# Mutating an antibody Fv against a bleomycin resistance protein

The binder covered a patch of β-strands and adjoining loops on a bleomycin resistance protein from Bacteroidota. There, a tryptophan, two tyrosines and a leucine offered nonpolar surface among charged, mostly acidic side chains.

Target: MKCNKTIPILRIFDYDKAIEFYVNWLGFKIDWEYPLEKNSPVYIQVSLNGLELHLSEHHGDSAPGAHVYVDCVGLKEFHKEITAKNYKYNSPGLEETFHGTWAVTINDPFFNRITFNEERN

Starting Fv: VH: QVQLVQSGAEVKKPGASVKVSCKASGYTFTKYFINWVRQATGQGLEWMGWMDPEDGKTGYAQKFQGRVTMTRNTSISTAYMELSSLRSEDTAVYYCARMIGIYKPGVEDPDDVWGQGTTVTVSS VL: QSVLTQPPSVSAAPGQKVTISCSGSSSLLGRNVVYWYQQLPGTAPKLLIYSDSKRASGIPDRFSGSKSGTSATLGITGLQTGDEADYYCGTVELGVSPTFVFGGGTKLTVL

Folding the sequences together gives this model.
């Protein structure tokens, strides 16, 4: 067996709040979504600089409160960009970790967390 | 007004490759996925994959994974489908299409638009 | 790979009504909407019905669609000889990326 990539599936409960958080604030791109009709549970893929996530309103696809840990580079520039947008519901800090890295932890409206981590140079 | 116009018929030997073109007009090419669908004579429709002209991202049907490549040239609003390692079973009409079922986010209710089809014949 | 099952053929006389069925798994048709296509001889497919029951632009109201559980139905009333065609159901299958699945097709003969 050869694995090609991992795509976390995060539970969401509101399409508009997910778009506000992931797309409008964090700068994720919507790669695709299904279905067109808004009265059905939505399933979408969003991406940011090689990170791919699925966001699902379907019961059983995932549970709320997932934590995704992402190793990256350029975290300080990203943190500056999202801070400059003055998002009213979240203002995450750039933290030094016990392991000598930089980290930004961001909580979505559905209790999911994303930690972006960069090794210090 | 909105249309997809495909390249002409192709005759190929087994083991060769074919590249079919699909020129879009009457709409903003990068706003809609291009799908490829084939149909062997007397057989049903077989969906092959989609391609996003904006960034070149694709999603292929598992059957064609490893043999199909879908690309574009945005400067001439043209999509391409290349199928390699051809067999006689690949003899079919190949369609490009904008399909409402597989669409880009942020587009209003997209219309289906289909090309005229391109016959590819694979014979020894 | 998920499968959508259609009868291979149906027939009816001009002016009559016909239905064409499409069945699939609960994870496919139970969760996802159905599309219906008409393919006249020698032509590209034409969208008839999307989102289970909505008619595409320019499609007359004698074409109808419905879905219940794992079964979808295309209905055609007031049959005309020009309705003689192949008819395909289809749906989106979700995974790493969305894919599209066509049914095997149904040949409608108008006698």
């Amino acid at each position: 067996m050869k694995c090609n990539k991992t795509i976390p599936i995060l539970r969401i409960f509101d399409y508009d709040k997910a778009i506000e958080f992931y797309v409008n604030w964090l700068g994720f791109k919507i790669d695709w979504e299904y279905p067109l009709e808004k009265n059905s549970p939505v399933y979408i893929q969003v991406s940011l600089n090689g990170l791919e996530l699925h966001l699902s309103e379907h019961h059983g696809d995932s549970a709320p409160g997932a934590h995704v840990y992402v190793d990256c580079v350029g975290l300080k520039e990203f943190h500056k960009e999202i801070t400059a947008k003055n998002y009213k519901y979240n203002s995450p800090g750039l933290e030094e970790t016990f392991h000598g890295t930089w980290a930004v932890t961001i909580n979505d409206p559905f209790f999911n967390r994303i930690t972006f981590n960069e090794e210090r140079n | 007004q909105v249309q997809l116009v495909q390249s002409g018929a192709e005759v190929k030997k087994p083991g060769a490759s074919v590249k079919v073109s699909c020129k879009a007009s009457g709409y903003t090419f990068t706003k809609y996925f291009i799908n490829w669908v084939r149909q062997a004579t007397g057989q049903g429709l077989e969906w092959m994959g989609w391609m996003d002209p904006e960034d070149g991202k694709t999603g292929y049907a598992q059957k064609f994974q490893g043999r199909v490549t879908m690309t574009r040239n945005t400067s001439i609003s043209t999509a391409y489908m290349e199928l390699s390692s051809l067999r006689s079973e690949d003899t079919a009409v190949y369609y490009c299409a904008r399909m409402i079922g597989i669409y880009k986010p942020g587009v209003e209710d997209p219309d289906d638009v289909w090309g005229q089809g391109t016959t590819v014949t694979v014979s020894s | 790979q998920s499968v959508l099952t259609q009868p291979p053929s149906v027939s009816a006389a001009p002016g009559q009504k016909v239905t064409i069925s499409c069945s699939g798994s609960s994870s496919l048709l139970g969760r996802n909407v159905v599309y219906w296509y008409q393919q006249l001889p020698g032509t590209a497919p034409k969208l008839l019905i999307y989102s289970d029951s909505k008619r595409a632009s320019g499609i007359p109201d004698r074409f109808s669609g419905s879905k219940s559980g794992t079964s979808a139905t295309l209905g055609i009333t007031g049959l005309q000889t020009g309705d003689e065609a192949d008819y395909y159901c289809g749906t989106v299958e979700l995974g790493v990326s969305p894919t599209f699945v066509f049914g095997g097709g149904t040949k409608l003969t108008v006698l």

Residues are numbered sequentially along each chain, rather than by an antibody convention. All structures and binding outcomes here were predicted by computation, and none came from an assay.

## 1. Heavy-chain Phe33→Ile

Heavy-chain Phe33, in CDR-H1, rested against target Trp32. With isoleucine there, predicted affinity was essentially unchanged, and the starting design remained the current lead. Ile33 made no lasting target contact, while heavy-chain Tyr103 traded its hydrogen bond to the target Leu36 backbone for one to the Glu33 backbone. The phenyl ring appeared dispensable.

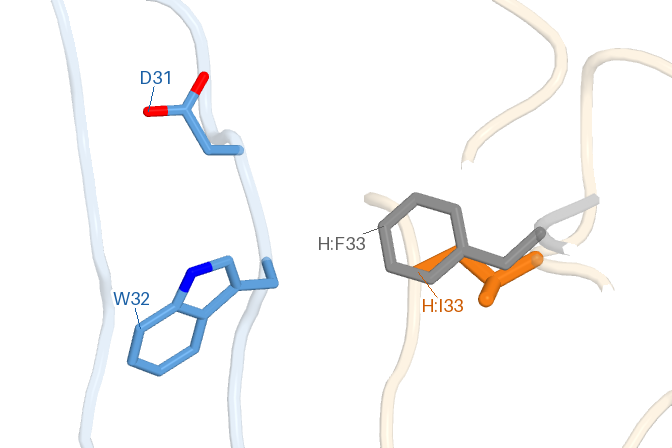
Heavy-chain Phe33→Ile beside target Asp31 and Trp32, with the old side chain gray, the new one orange and target residues blue. These views use one predicted model apiece and draw its polar contacts as dashes; the discussion ignores those that don't recur across predictions.

## 2. Heavy-chain Asp55→Tyr and light-chain Asn32→Arg

Heavy-chain Asp55 (CDR-H2) formed a salt bridge with target Lys29, and light-chain Asn32 (CDR-L1) lay against target Tyr34. This variant was predicted to bind worse and was dropped. It could not be placed reliably on the target. Removing the aspartate's charge or crowding Tyr34 with arginine could have been responsible.

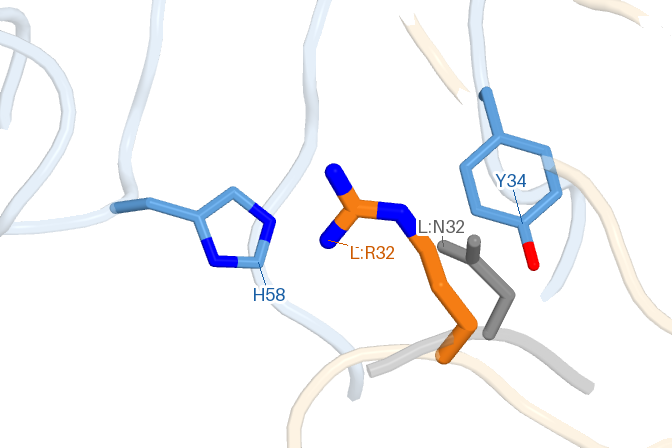
Light-chain Asn32→Arg with target Tyr34 and His58.

## 3. Heavy-chain Tyr103→Ala

In CDR-H3, heavy-chain Tyr103 contacted target Leu36 and hydrogen-bonded to its backbone. The modelled interface improved with alanine, and this variant became the current lead. Ala103 still touched Leu36, and light-chain Tyr50 gained contact with target Glu37. Heavy-chain Ile100 left Leu36, and light-chain Val96 lost its backbone hydrogen bond to target His54. Removing the bulky ring may have let the loops settle more comfortably, though the contacts alone did not explain the gain.

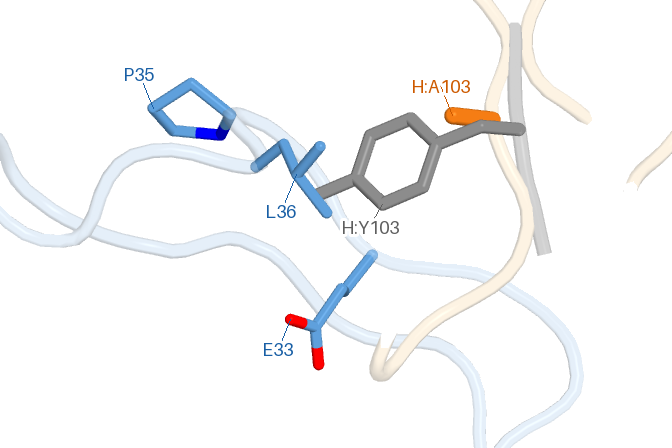
Heavy-chain Tyr103→Ala with target Glu33, Pro35 and Leu36.

## 4. Heavy-chain Val107→Ile

Heavy-chain Val107, also in CDR-H3, only grazed target Leu36. Isoleucine left predicted affinity about level and was not adopted. The longer side chain reached Leu36 properly, and heavy-chain Lys57 gained a salt bridge with target Asp31, but these contacts apparently added little.

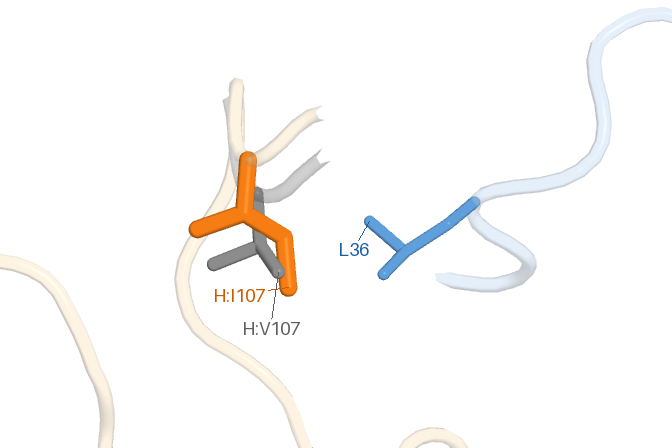
Heavy-chain Val107→Ile next to target Leu36.

## 5. Light-chain Tyr50→Phe

The light-chain framework residue Tyr50 leaned on target Glu37. The phenylalanine variant was predicted to bind about as well as the current lead, which stayed in place. The ring still met Glu37, suggesting that the hydroxyl mattered little. Heavy-chain Lys57 again paired with target Asp31.

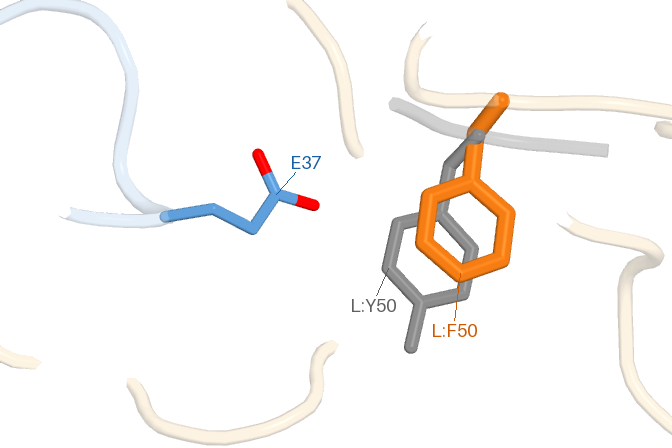
Light-chain Tyr50→Phe next to target Glu37.

## 6. Light-chain Leu94→Ile

Light-chain Leu94, in CDR-L3, sat against target Tyr34 and Tyr43. Swapping it for its isomer made no appreciable difference to predicted binding, so leucine stayed. Ile94 kept both contacts and added target Trp32, which light-chain Ser97 also engaged. More nonpolar contact here seemed to bring no net benefit.

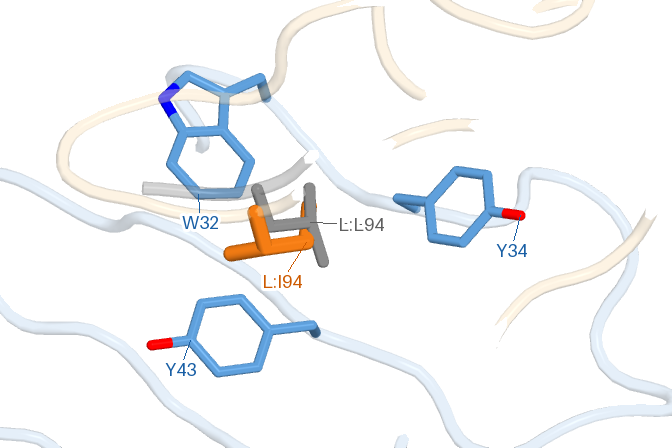
Light-chain Leu94→Ile among target Trp32, Tyr34 and Tyr43.

## 7. Light-chain Lys54→Tyr

From CDR-L2, light-chain Lys54 brushed target Glu37 and Asn39. Predicted affinity held steady with tyrosine, and the current lead was retained. Tyr54 kept only a faint contact with Asn39, consistent with a peripheral position. Heavy-chain Lys57 gained a salt bridge to target Asp31 but also approached the like-charged target Lys29.

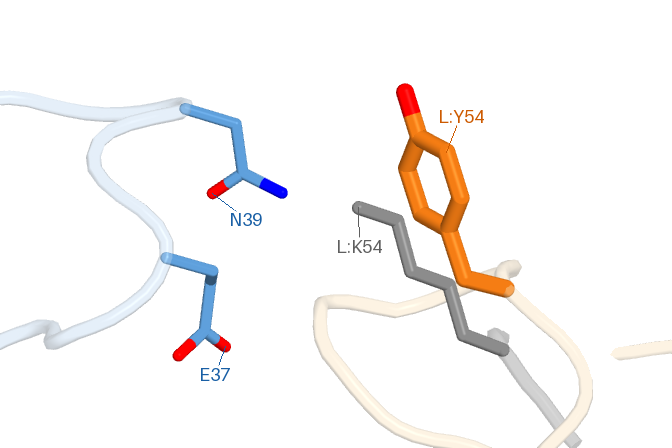
Light-chain Lys54→Tyr with target Glu37 and Asn39.

## 8. Light-chain Ser97→Asp and Pro98→Asp

Both light-chain residues faced target Trp32 from CDR-L3, Ser97 loosely and Pro98 closely. The modelled interface deteriorated sharply, and the pair was rejected. No dependable binding geometry emerged. Adjacent carboxylates would probably be costly to bury against a tryptophan flanked by acidic residues, and losing proline may also have loosened the loop.

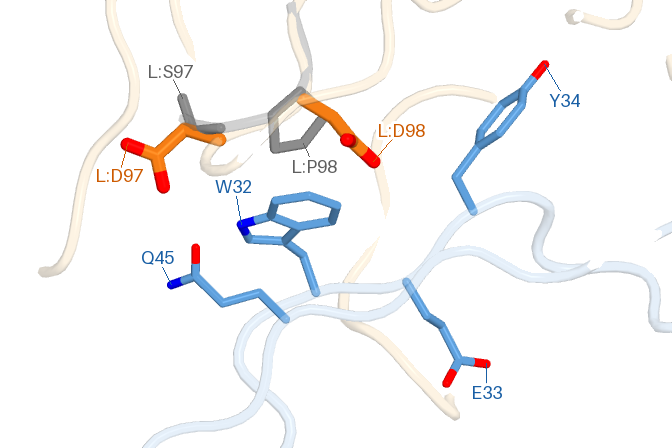
Light-chain Ser97→Asp and Pro98→Asp, laid onto the earlier design's pose, with target Trp32, Glu33, Tyr34 and Gln45.

## 9. Heavy-chain Glu54→Asp

Heavy-chain Glu54, in CDR-H2, had no persistent contact with the target. Shortening it was neutral for predicted binding, and the mutation was set aside. Asp54 was likewise unengaged, so keeping the same charge outside the contact area probably changed little.

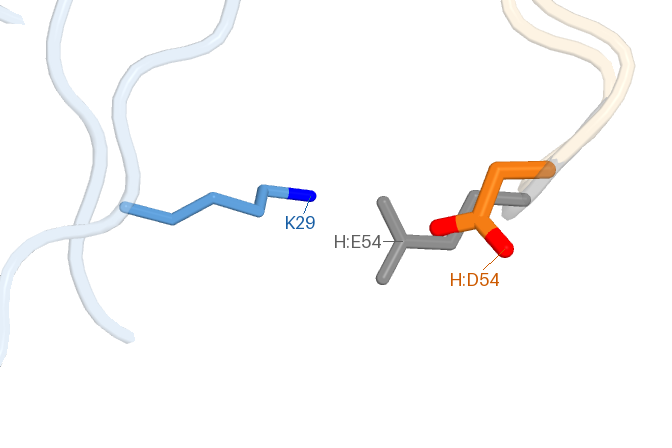
Heavy-chain Glu54→Asp with target Lys29.

## 10. Light-chain Gly95→Ile

Light-chain Gly95, in CDR-L3, skimmed target Trp32 and His54. Predicted affinity decreased with isoleucine, so glycine was kept. The variant's placement was too uncertain to assign contacts. A β-branched residue may have disfavored a backbone shape that glycine adopts easily.

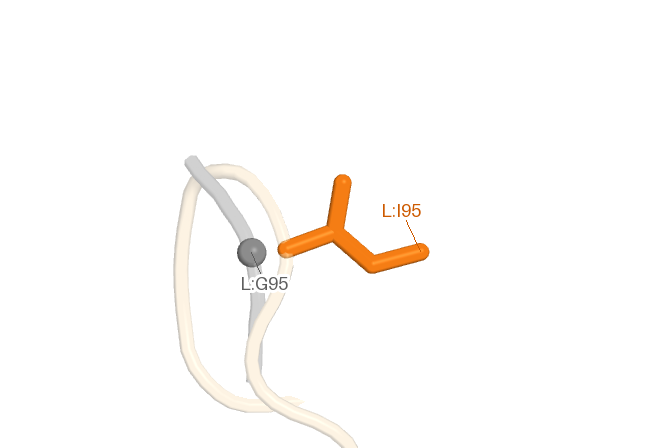
Light-chain Gly95→Ile, with no target residue near enough to be drawn.

## 11. Light-chain Gly95→Trp

The same light-chain glycine, at the fringe of target Trp32 and His54, was changed to tryptophan. This variant was also predicted to bind worse and was discarded. Its position on the target was again unresolved. Losses with both an aliphatic and an aromatic residue suggested that the loop needed glycine's small size or flexibility.

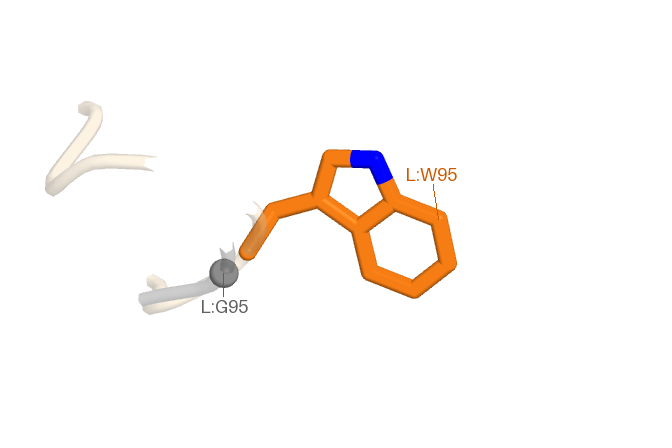
Light-chain Gly95→Trp, with no target residue within drawing range.

## 12. Heavy-chain Phe33→His and light-chain Ser97→Leu

Heavy-chain Phe33 pressed on target Trp32, which light-chain Ser97 touched lightly. Together the mutations made the modelled interface deteriorate, and neither was kept. His33 only grazed target Asp31, Leu97 remained marginal at Trp32, and light-chain Tyr50 lost target Glu37. Since isoleucine had been tolerated at heavy-chain position 33, losing the phenyl contact seemed an insufficient explanation. Histidine's polarity or leucine's bulk may have contributed.

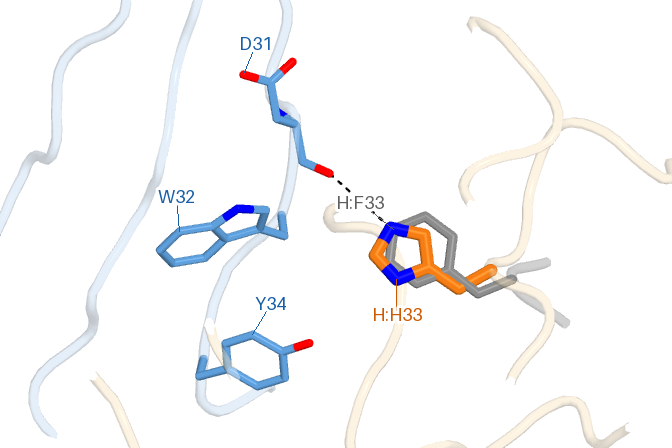
Heavy-chain Phe33→His with target Asp31, Trp32 and Tyr34.

## 13. Light-chain Asn32→Tyr and Ser51→Leu

Light-chain Asn32 contacted target Tyr34, while light-chain Ser51, in CDR-L2, hydrogen-bonded to target Glu37. Predicted affinity decreased, leaving the current lead as it was. Tyr32 still met Tyr34, but Leu51 lay against Glu37 without the hydrogen bond, and light-chain Tyr50 lost its contact there. Replacing a carboxylate's polar partner with hydrocarbon was a plausible cost, although neither mutation was tried alone.

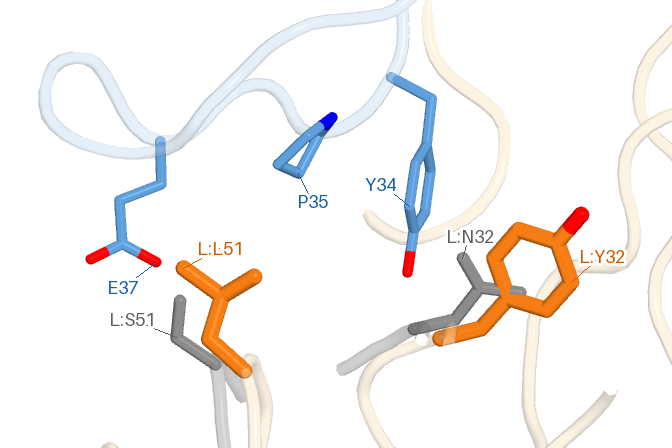
Light-chain Ser51→Leu and Asn32→Tyr with target Tyr34, Pro35 and Glu37.

## 14. Light-chain Leu94→Asp

Aspartate replaced the light-chain leucine that sat against target Tyr34 and Tyr43. The variant was predicted to bind far better and became the current lead.

Asp94 hydrogen-bonded to Tyr34 and gave up Tyr43. Nearby, light-chain Pro98 gained contact with Tyr34, while light-chain Asn32 lost its contact and light-chain Val33 its backbone hydrogen bond to that residue. Light-chain Ser97 closed on target Trp32, and heavy-chain Lys57 exchanged packing for a salt bridge at target Asp31. Because isoleucine had been neutral, the gain probably came from giving the tyrosine a polar partner, along with the surrounding rearrangement.

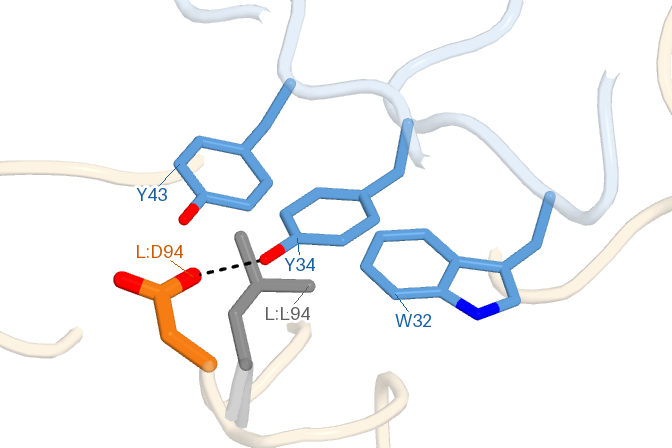
Light-chain Leu94→Asp among target Trp32, Tyr34 and Tyr43.

## 15. Light-chain Val92→Leu

Light-chain Val92, in CDR-L3, also bordered target Tyr34. With leucine the modelled interface deteriorated, so valine stayed. Leu92 still touched Tyr34, and the contacts offered no explanation. The larger side chain may simply have fitted less well.

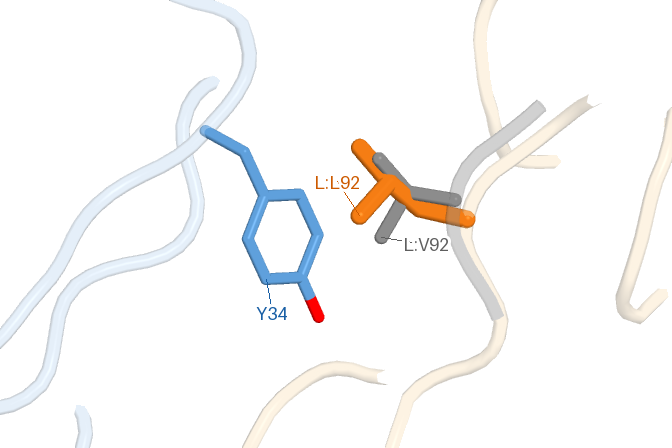
Light-chain Val92→Leu next to target Tyr34.

## 16. Heavy-chain Lys104→Trp and light-chain Arg31→Tyr

Heavy-chain Lys104 (CDR-H3) made glancing contact with target Leu36. Light-chain Arg31 (CDR-L1) lay along target His58 and formed a salt bridge with target Asp61. Predicted affinity decreased steeply, and the variant was dropped. No trustworthy arrangement of the complex was found. Removing two positive charges near an acidic surface was a likely cause, though the added aromatic bulk could also have interfered.

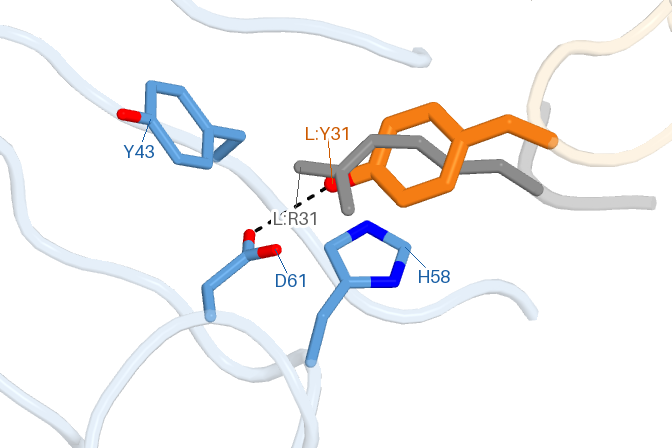
Light-chain Arg31→Tyr with target Tyr43, His58 and Asp61.

## 17. Heavy-chain Gly101→Leu and Val107→Ile

In CDR-H3, heavy-chain Gly101 scarcely reached target Tyr34, while heavy-chain Val107 by now rested on target Leu36. Predicted affinity increased, and both mutations were carried forward.

Ile107 kept the Leu36 contact, and Leu101 only brushed target Glu33 and Tyr34. Neighboring heavy-chain Ile102, however, now engaged target Trp32 and Tyr34, as heavy-chain Pro105 and light-chain Ser97 withdrew from Trp32. Heavy-chain Lys57 returned from a salt bridge to packing at target Asp31. Val107→Ile had been neutral in an earlier lead, hinting that Leu101 reshaped the loop, but Gly101→Leu was never tried alone.

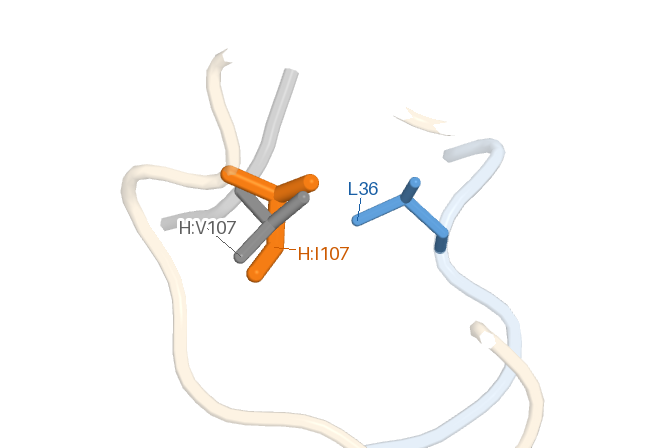
Heavy-chain Val107→Ile beside target Leu36.

## The final design and what the target favored

Variant 17 was the best overall, with a confidently modelled interface and far better predicted binding than the start. It carried heavy-chain Gly101→Leu, Tyr103→Ala and Val107→Ile, plus light-chain Leu94→Asp.

Final Fv: VH: QVQLVQSGAEVKKPGASVKVSCKASGYTFTKYFINWVRQATGQGLEWMGWMDPEDGKTGYAQKFQGRVTMTRNTSISTAYMELSSLRSEDTAVYYCARMILIAKPGIEDPDDVWGQGTTVTVSS VL: QSVLTQPPSVSAAPGQKVTISCSGSSSLLGRNVVYWYQQLPGTAPKLLIYSDSKRASGIPDRFSGSKSGTSATLGITGLQTGDEADYYCGTVEDGVSPTFVFGGGTKLTVL

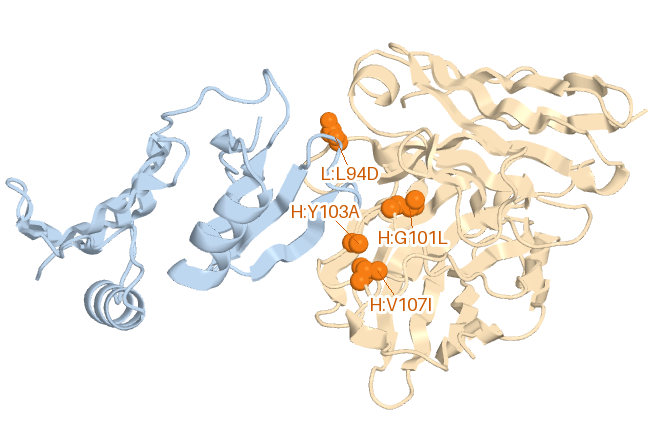
The final complex, with the target pale blue, the binder pale orange and side chains that differ from the start as orange spheres.

The predictions favored nonpolar cover over target Trp32, Tyr34 and Leu36, combined with a well-placed hydrogen bond from light-chain Asp94 to Tyr34. Heavy-chain Ile102 and light-chain Pro98 spanned both aromatic rings. Heavy-chain Trp50 and the replaceable Phe33 met Trp32, compact light-chain Val92 met Tyr34, and heavy-chain Ile100 and Ile107 covered Leu36. At heavy-chain position 103, small alanine was preferred to tyrosine, and its backbone bonded to that of target Glu33.

Around this core, the favored design offered complementary charges: heavy-chain Asp55 for target Lys29, light-chain Arg31 for target Asp61, and light-chain Lys54, replaceable in an earlier lead, for target Glu37.

The predictions argued against bulky residues at light-chain Gly95 and against leucine at light-chain position 92. On the weaker evidence of paired mutations, they also discouraged aspartates at light-chain positions 97 and 98, and the loss of polar partners at heavy-chain Asp55 or light-chain Arg31 and Ser51.